Mutating a nanobody against a Rho termination factor N-terminal domain-containing protein

The target is a Rho termination factor N-terminal domain-containing protein, or possibly one domain of it: MSKDLSDSRNRKRLKKSSFALPEQEKYPIPDIEHARNALARVAQHGSEAEKQKVRAAVEKKYPSLKKDD

The starting nanobody, numbered sequentially along its chain, is: EVQLVESGGGVVQPGRSLRLSCAASGFTFSHYFMHWVRQAPGKGLEWIGWIFNDDNSNYNPSLKSLVTISRDDSTNTLYLQMNSLRAEDTAIYYCARPAYFLREEDLKYWGKGTLVTVSS

Predicted complex (target, then binder):
């Protein structure tokens, strides 16, 4: 279990599987609302590689967010 | 059908401020990144920025100090606040929506635009 020694944002300890990027423990997606937020944040801050990985992880975990209007 | 209708354009003096609106219909507004783009006479399209929500937006670095994008999901309205307007800000201003929800890329739907003329 990793620790967030410097995290003042009250980030809960989550299993690695709850992150869209598990090894980096970035972009938590423990529920659908977090997943929507992760997509917005990766669009704002992420590299192209991170965008692709986060999008794939979110769509796998939350198929209802795989879009086609 | 997706519809985007810009309004609020007109003739303004240099140094003044102007707020543009974009009325959206035909889709779940809150699910989409929304963009502002402008086109000055004789020039290509210039991206202004996008907003997903109050905490997630991104701006063209060249314009960041001059504009603010906001949205009101309860009224399906996107806004562009422009300050300290200059003659070079004369352009047709468009709102635009991506092809897919939860994605910021691939602008598919565009409004007709609203003309802003900055002239003394």
């Amino acid at each position: 279990m990793s620790k967030d020694l410097s995290d003042s944002r009250n980030r809960k300890r989550l299993k690695k599987s709850s992150f869209a990027l598990p090894e980096q423990e970035k972009y938590p997606i423990p529920d659908i609302e977090h997943a929507r937020n992760a997509l917005a944040r990766v669009a704002q801050h992420g590299s192209e590689a991170e965008k692709q990985k986060v999008r794939a992880a979110v769509e796998k975990k939350y198929p209802s967010l795989k879009k086609d209007d | 059908e997706v519809q985007l209708v810009e309004s609020g354009g007109g003739v303004v003096q240099p140094g003044r401020s102007l707020r543009l609106s974009c009325a959206a219909s035909g889709f779940t507004f809150s699910h989409y990144f929304m963009h502002w783009v402008r086109q000055a006479p004789g020039k290509g399209l210039e991206w202004i920025g996008w907003i997903f929500n109050d905490d997630n937006s991104n701006y063209n670095p060249s314009l960041k100090s001059l504009v603010t994008i906001s949205r009101d999901d309860s009224t399906n309205t996107l806004y562009l606040q422009m300050n300290s307007l200059r003659a070079e800000d004369t352009a047709i201003y468009y709102c635009a929506r991506p092809a897919y929800f939860l994605r910021e890329e691939d602008l598919k739907y565009w409004g007709k635009g609203t003309l802003v003329t900055v002239s003394s």

All structures and effects on binding here are a prediction model's presumably reasonable guesses, not measurements.

The F33Y variant is built from the starting design, and it is predicted to be the weaker binder. The binder's Phe33, in CDR1, rests against Ala40 and Ala43 on a target helix. Tyrosine adds a hydroxyl to the ring, and with it the model finds no reliable placement for the nanobody. A polar tip may be a poor match for two alanine methyl groups, so the starting design remains the current lead.

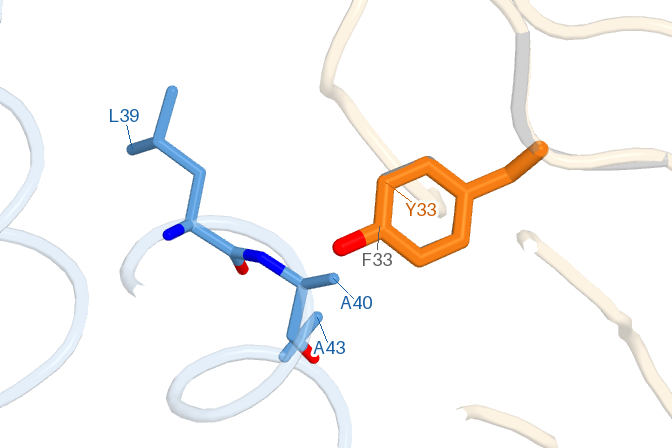
F33Y laid onto the starting design's pose, with the old side chain in gray, the new one in orange, and target residues Leu39, Ala40 and Ala43 in blue. Throughout, dashed lines are the polar contacts of just the one model drawn; some don't hold up in repeat predictions, and the text doesn't count them.

Predicted binding strength for the N58K variant is higher than for the current lead. Asn58, in the binder's CDR2, has no lasting contact with the target, whereas the longer lysine just reaches the target's Ala43 and Gln44. That extra reach may help, although so light a touch hardly explains the gain. N58K is carried forward.

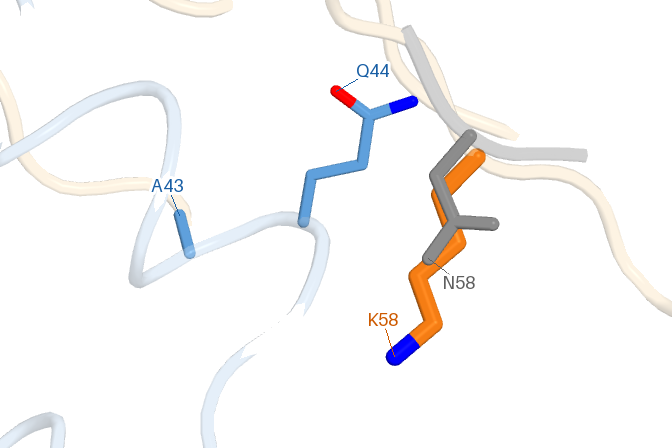
N58K beside the target's Ala43 and Gln44.

In silico, F52L should sharply lower affinity for the target. The binder's Phe52, also in CDR2, lies against the target's Ala40, and with leucine there the complex has no dependable pose. Leucine is still hydrophobic, but it is smaller and lacks a flat face, which suggests that this spot needs the size and shape of the ring. Phe52 stays.

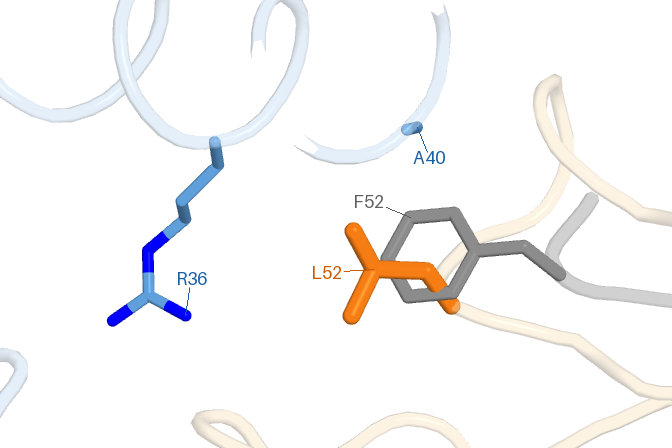
F52L with the target's Arg36 and Ala40.

Judged against the current lead, the W50S+S57I variant's modelled hold on the target is far looser. In CDR2, Trp50 covers the target's Ala43 and Gln44, while Ser57 makes a backbone hydrogen bond to that same glutamine. The variant cannot be placed with any certainty. Trading a broad indole ring for a small serine plausibly removes important packing, but a bulky isoleucine at position 57 could also be responsible. Neither mutation is kept.

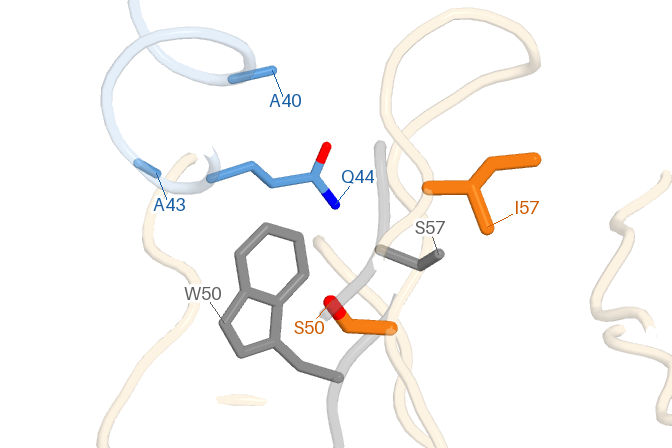
W50S+S57I near the target's Ala40, Ala43 and Gln44.

Carrying N56I+F101L, the predicted complex appears more stable than that of the current lead. In CDR2, Asn56 touches the target's Ala40 and hydrogen bonds to its Gln44. Isoleucine gives up that bond but lies against Ala40, Arg41 and Gln44, whose carbon atoms offer a reasonable surface for a nonpolar side chain. In CDR3, Phe101 rests on the target's Leu65, while its leucine replacement only grazes Leu65 and Lys67.

Elsewhere, the binder's His31 and Phe52 gain contact with the target's Arg36, and its Tyr32 with the target's Asp69, while its Arg103 loses a salt bridge to the target's Glu59. The broader packing at position 56 is an appealing explanation, but the two mutations arrive together and neither can take the credit alone. Both enter the current lead.

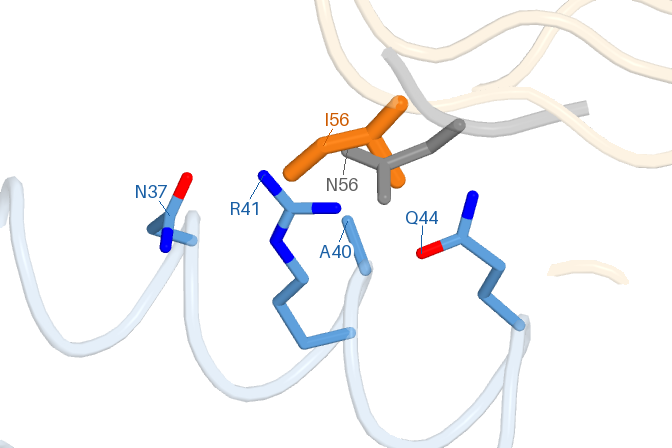
N56I among the target's Asn37, Ala40, Arg41 and Gln44.

With F52Y+I56H, the nanobody is expected to bind the target less readily. Tyr52 keeps the phenylalanine's contact with the target's Ala40 but loses Arg36. His56 still meets the target's Ala40 and Arg41 but no longer Gln44, and the binder's Tyr32 comes away from the target's Asp69. Both mutations add polarity without forming a new hydrogen bond to the target, which may make the lost packing costly. The pair is dropped.

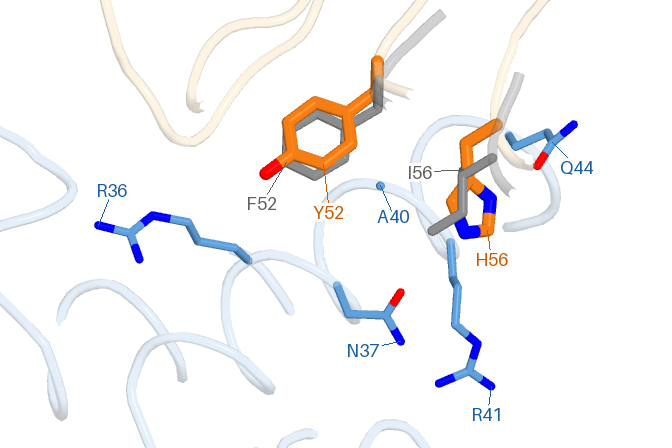
F52Y+I56H with the target's Arg36, Asn37, Ala40, Arg41 and Gln44.

Built from the current lead, the I56L variant is computed to be the weaker binder. Leucine retains the contacts with the target's Ala40 and Arg41 and loses the one with Gln44. The two side chains have the same size and similar hydrophobicity, so shape is the likely difference: isoleucine branches closer to the backbone, which may fit this stretch of helix better. Ile56 is retained.

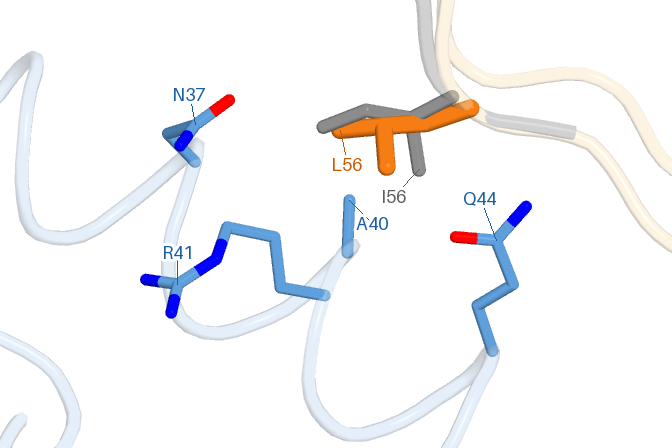
I56L alongside the target's Asn37, Ala40, Arg41 and Gln44.

For F33Y, this time made in the current lead, modelled binding strength seems lower than without it. Here there is a pose to inspect. Tyr33 hydrogen bonds to the target backbone at Leu39 and Ala40 and still leans on Ala40, but it loses the phenylalanine's contact with Ala43. The binder's Tyr32 also loses its packing against the target's Asp69. A hydroxyl must shed water to enter an interface, and the new bonds may not repay both that cost and the lost packing. Phe33 stays.

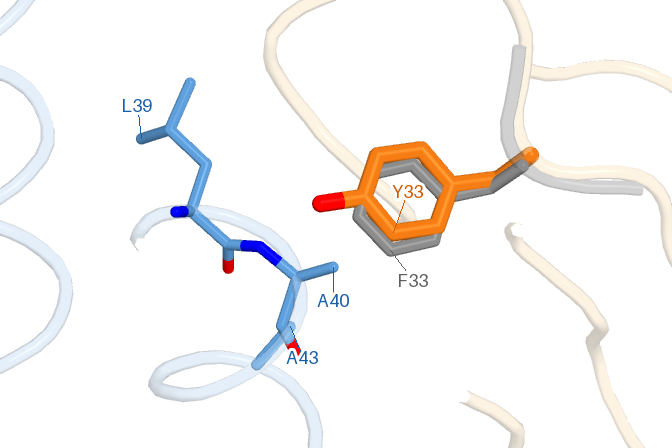
F33Y next to the target's Leu39, Ala40 and Ala43.

In silico, R103D should leave affinity for the target about where it is. Arg103, in the binder's CDR3, lies against the target's Arg55, putting two positive charges close together. Aspartate turns that into a salt bridge. The binder's Leu102 also gains a backbone hydrogen bond to Arg55 and contact with the target's Val58, and its Leu101 reaches the target's Arg36.

Meanwhile, the binder's Glu105 escapes the like charge of the target's Glu48 but loses its own salt bridge to Arg55. The target arginine effectively swaps one acidic partner for another, which may be why attractive chemistry brings no net gain. The current lead keeps Arg103.

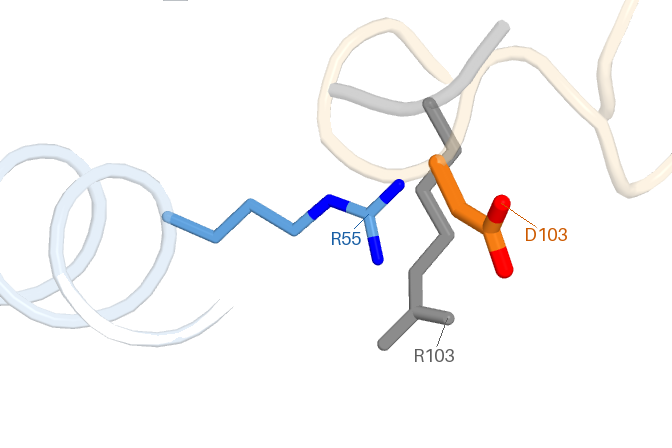
R103D and the target's Arg55.

Compared with the current lead, the W50D+S57T variant has a much looser predicted hold on the target. No trustworthy pose emerges, so the fate of the backbone hydrogen bond from binder position 57 to the target's Gln44 is unclear. Serine to threonine is a modest change, whereas aspartate puts a small, charged group where tryptophan covers the target's Ala43 and Gln44. Losing Trp50 is the likelier cause, though this pair does not isolate it. Both mutations are discarded.

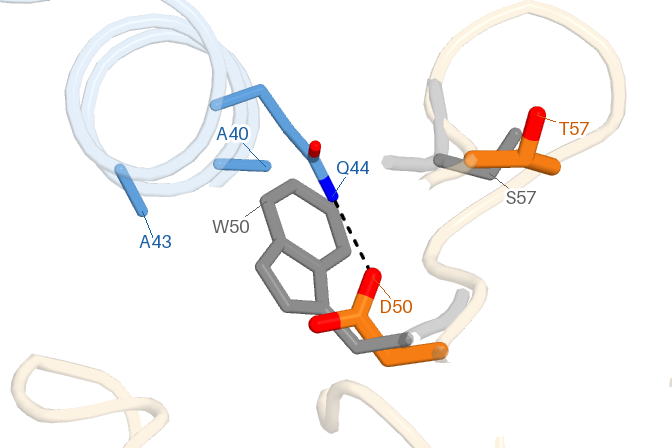
W50D+S57T beside the target's Ala40, Ala43 and Gln44.

Carrying L101I, the modelled complex appears more stable than that of the current lead. The binder's Leu101 only brushes the target's Leu65 and Lys67. Isoleucine keeps those light contacts and adds equally light ones with the target's Leu39 and Asp69. Its branching may settle CDR3 against this surface, but contacts this faint leave the reason uncertain. Ile101 is carried forward.

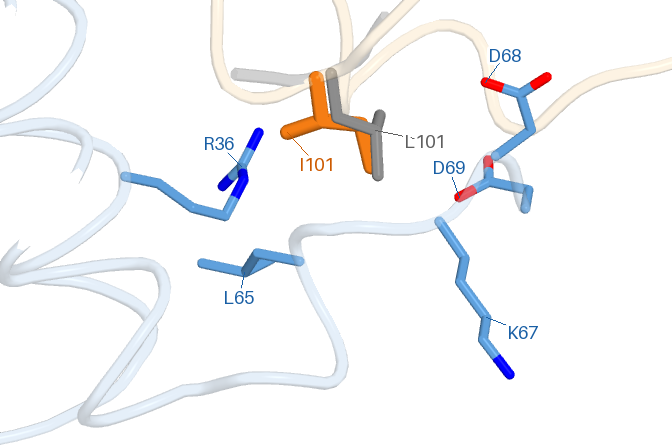
L101I with the target's Arg36, Leu65, Lys67, Asp68 and Asp69.

Given E104V, the nanobody is predicted to bind the target far less readily. Glu104, in CDR3, touches the target's Ala43 and forms salt bridges with its Lys51 and Arg55. Valine preserves only the alanine contact, and the binder's neighboring Glu105 loses its bridge to Arg55 too. The likely problem is that charge pairing with this basic patch is removed and nothing is gained in exchange. Glu104 stays.

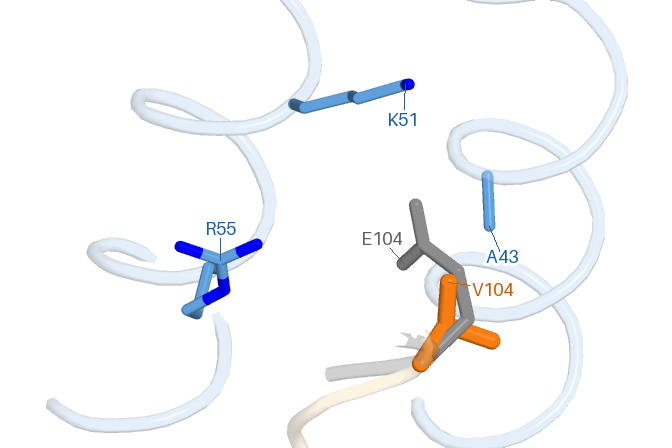
E104V near the target's Ala43, Lys51 and Arg55.

The L102V variant, built from the current lead, is predicted to be neither stronger nor weaker as a binder. Leu102, in CDR3, sits among the target's Leu39, Glu59, Leu65 and Lys66. The shorter valine keeps all of these except Lys66, which suggests that reaching the lysine matters little. With no gain from the change, Leu102 remains.

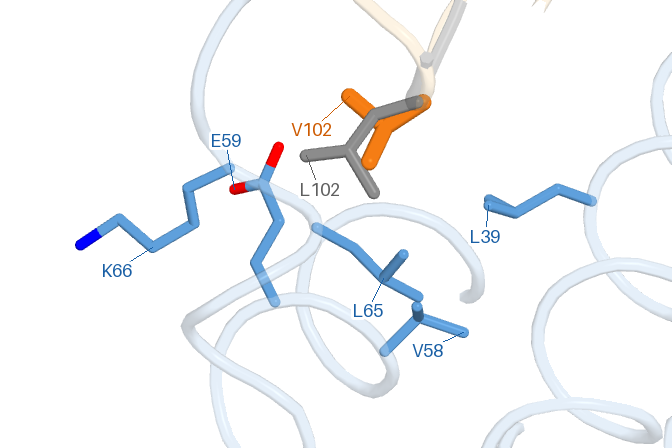
L102V among the target's Leu39, Val58, Glu59, Leu65 and Lys66.

Computed binding strength for the W50V+D55Q variant is far lower than for the current lead. In the binder's CDR2, Trp50 covers the target's Ala43 and Gln44, and Asp55 skims its Arg41 and Gln44. Neither replacement holds a steady contact. The nanobody shifts, so that its Phe52 leaves the target's Arg36 and Ala40, and its Ile56 also leaves Ala40. This fits the idea that the tryptophan supports the surrounding CDR2 packing, although a second mutation again prevents a clean assignment. The variant is set aside.

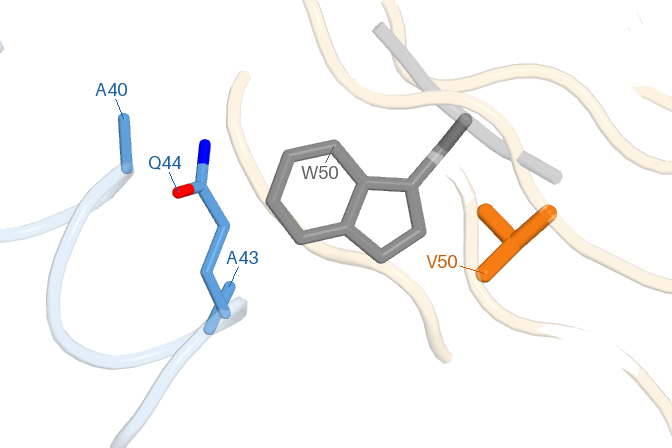
W50V with the target's Ala40, Ala43 and Gln44.

In silico, L102F should not appreciably alter affinity for the target. Phenylalanine keeps the leucine's contacts with the target's Leu39 and Lys66 while giving up Glu59 and Leu65. Leucine, valine and phenylalanine all reach Leu39 and all fare alike, so this binder position seems to accept hydrophobic side chains of quite different sizes. The current lead is unchanged.

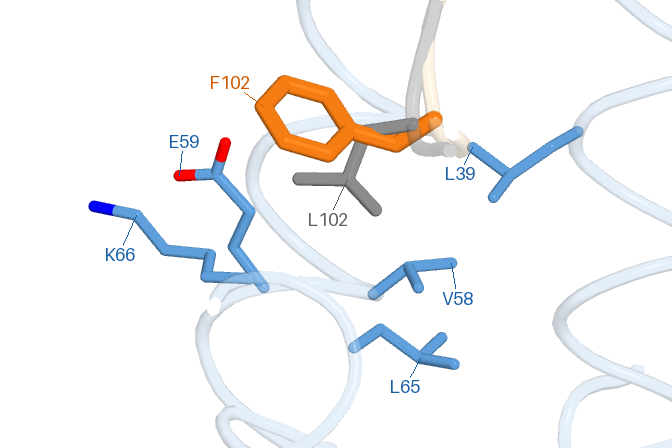
L102F beside the target's Leu39, Val58, Glu59, Leu65 and Lys66.

Judged against the current lead, the L102V+E104P variant's predicted hold on the target is neither firmer nor looser. Pro104 cannot form the glutamate's salt bridges and only grazes the target's Ala43 and Arg55. Val102, however, keeps all the leucine's partners and adds a backbone hydrogen bond to Arg55. The binder's Tyr100 and Ile101 also gain packing against the target's Lys66 and Arg36, respectively.

The charged residues rearrange as well. The binder's Arg103 comes off the target's Arg55, its Lys58 nears the like charge of the target's Lys51, and its Glu105 loses both a salt bridge to Lys51 and an unfavorable approach to the target's Glu48. Since L102V alone is neutral and E104V is very costly, proline may hold CDR3 in a shape whose new contacts offset the missing charge. Neither mutation is adopted.

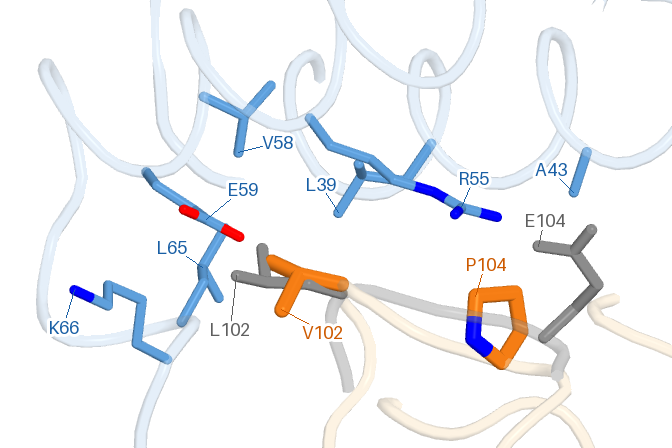
L102V+E104P with the target's Leu39, Ala43, Arg55, Val58, Glu59, Leu65 and Lys66.

Carrying I56W, the computed complex appears far less stable than that of the current lead. The binder's Ile56 fits against the target's Ala40, Arg41 and Gln44, but with tryptophan the model settles on no convincing arrangement. The indole is probably too bulky for a position so close to the helix. Ile56 stays.

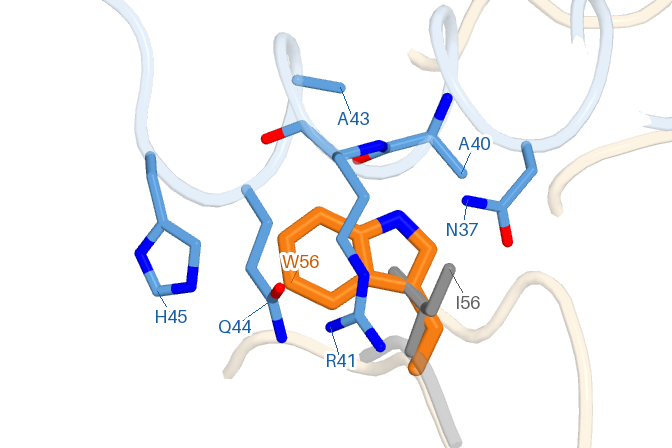
I56W laid onto the current lead's pose, with the target's Asn37, Ala40, Arg41, Ala43, Gln44 and His45.

The best design overall is the one established by the L101I variant, which differs from the start by N56I+N58K+F101I. It is predicted to bind far better than the starting nanobody, though its modelled interface is only moderately certain.

Its sequence is: EVQLVESGGGVVQPGRSLRLSCAASGFTFSHYFMHWVRQAPGKGLEWIGWIFNDDISKYNPSLKSLVTISRDDSTNTLYLQMNSLRAEDTAIYYCARPAYILREEDLKYWGKGTLVTVSS

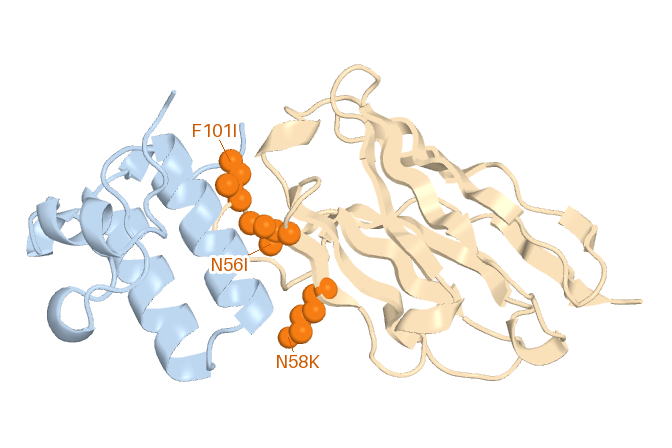
The whole final complex, with the target in pale blue, the binder in pale orange, and the side chains that differ from the start as orange spheres.

Against this target, the predictions favor closely fitted, largely nonpolar side chains over the helix face formed by its Ala40, Ala43 and Gln44. The binder's Phe33, Trp50, Phe52 and Ile56 carry that part of the interface, alongside a backbone hydrogen bond from Ser57. The preferred pattern is phenylalanine at 33 and 52, tryptophan at 50, isoleucine at 56, and lysine over asparagine at 58. Changes to avoid are a hydroxyl at 33, leucine at 52, and different branching or much more bulk at 56. Every variant lacking Trp50 also fares far worse, though each carries a second mutation.

In the binder's CDR3, the predictions favor isoleucine over leucine at 101 and accept leucine, valine or phenylalanine at 102, facing the target's Leu39. Arginine and aspartate serve about equally at 103. The binder's Glu104 and Glu105 pair with the target's Lys51 and Arg55, and the acid at 104 is best kept unless the loop gains other contacts in return: valine there is predicted to weaken binding greatly, while proline together with Val102 breaks even.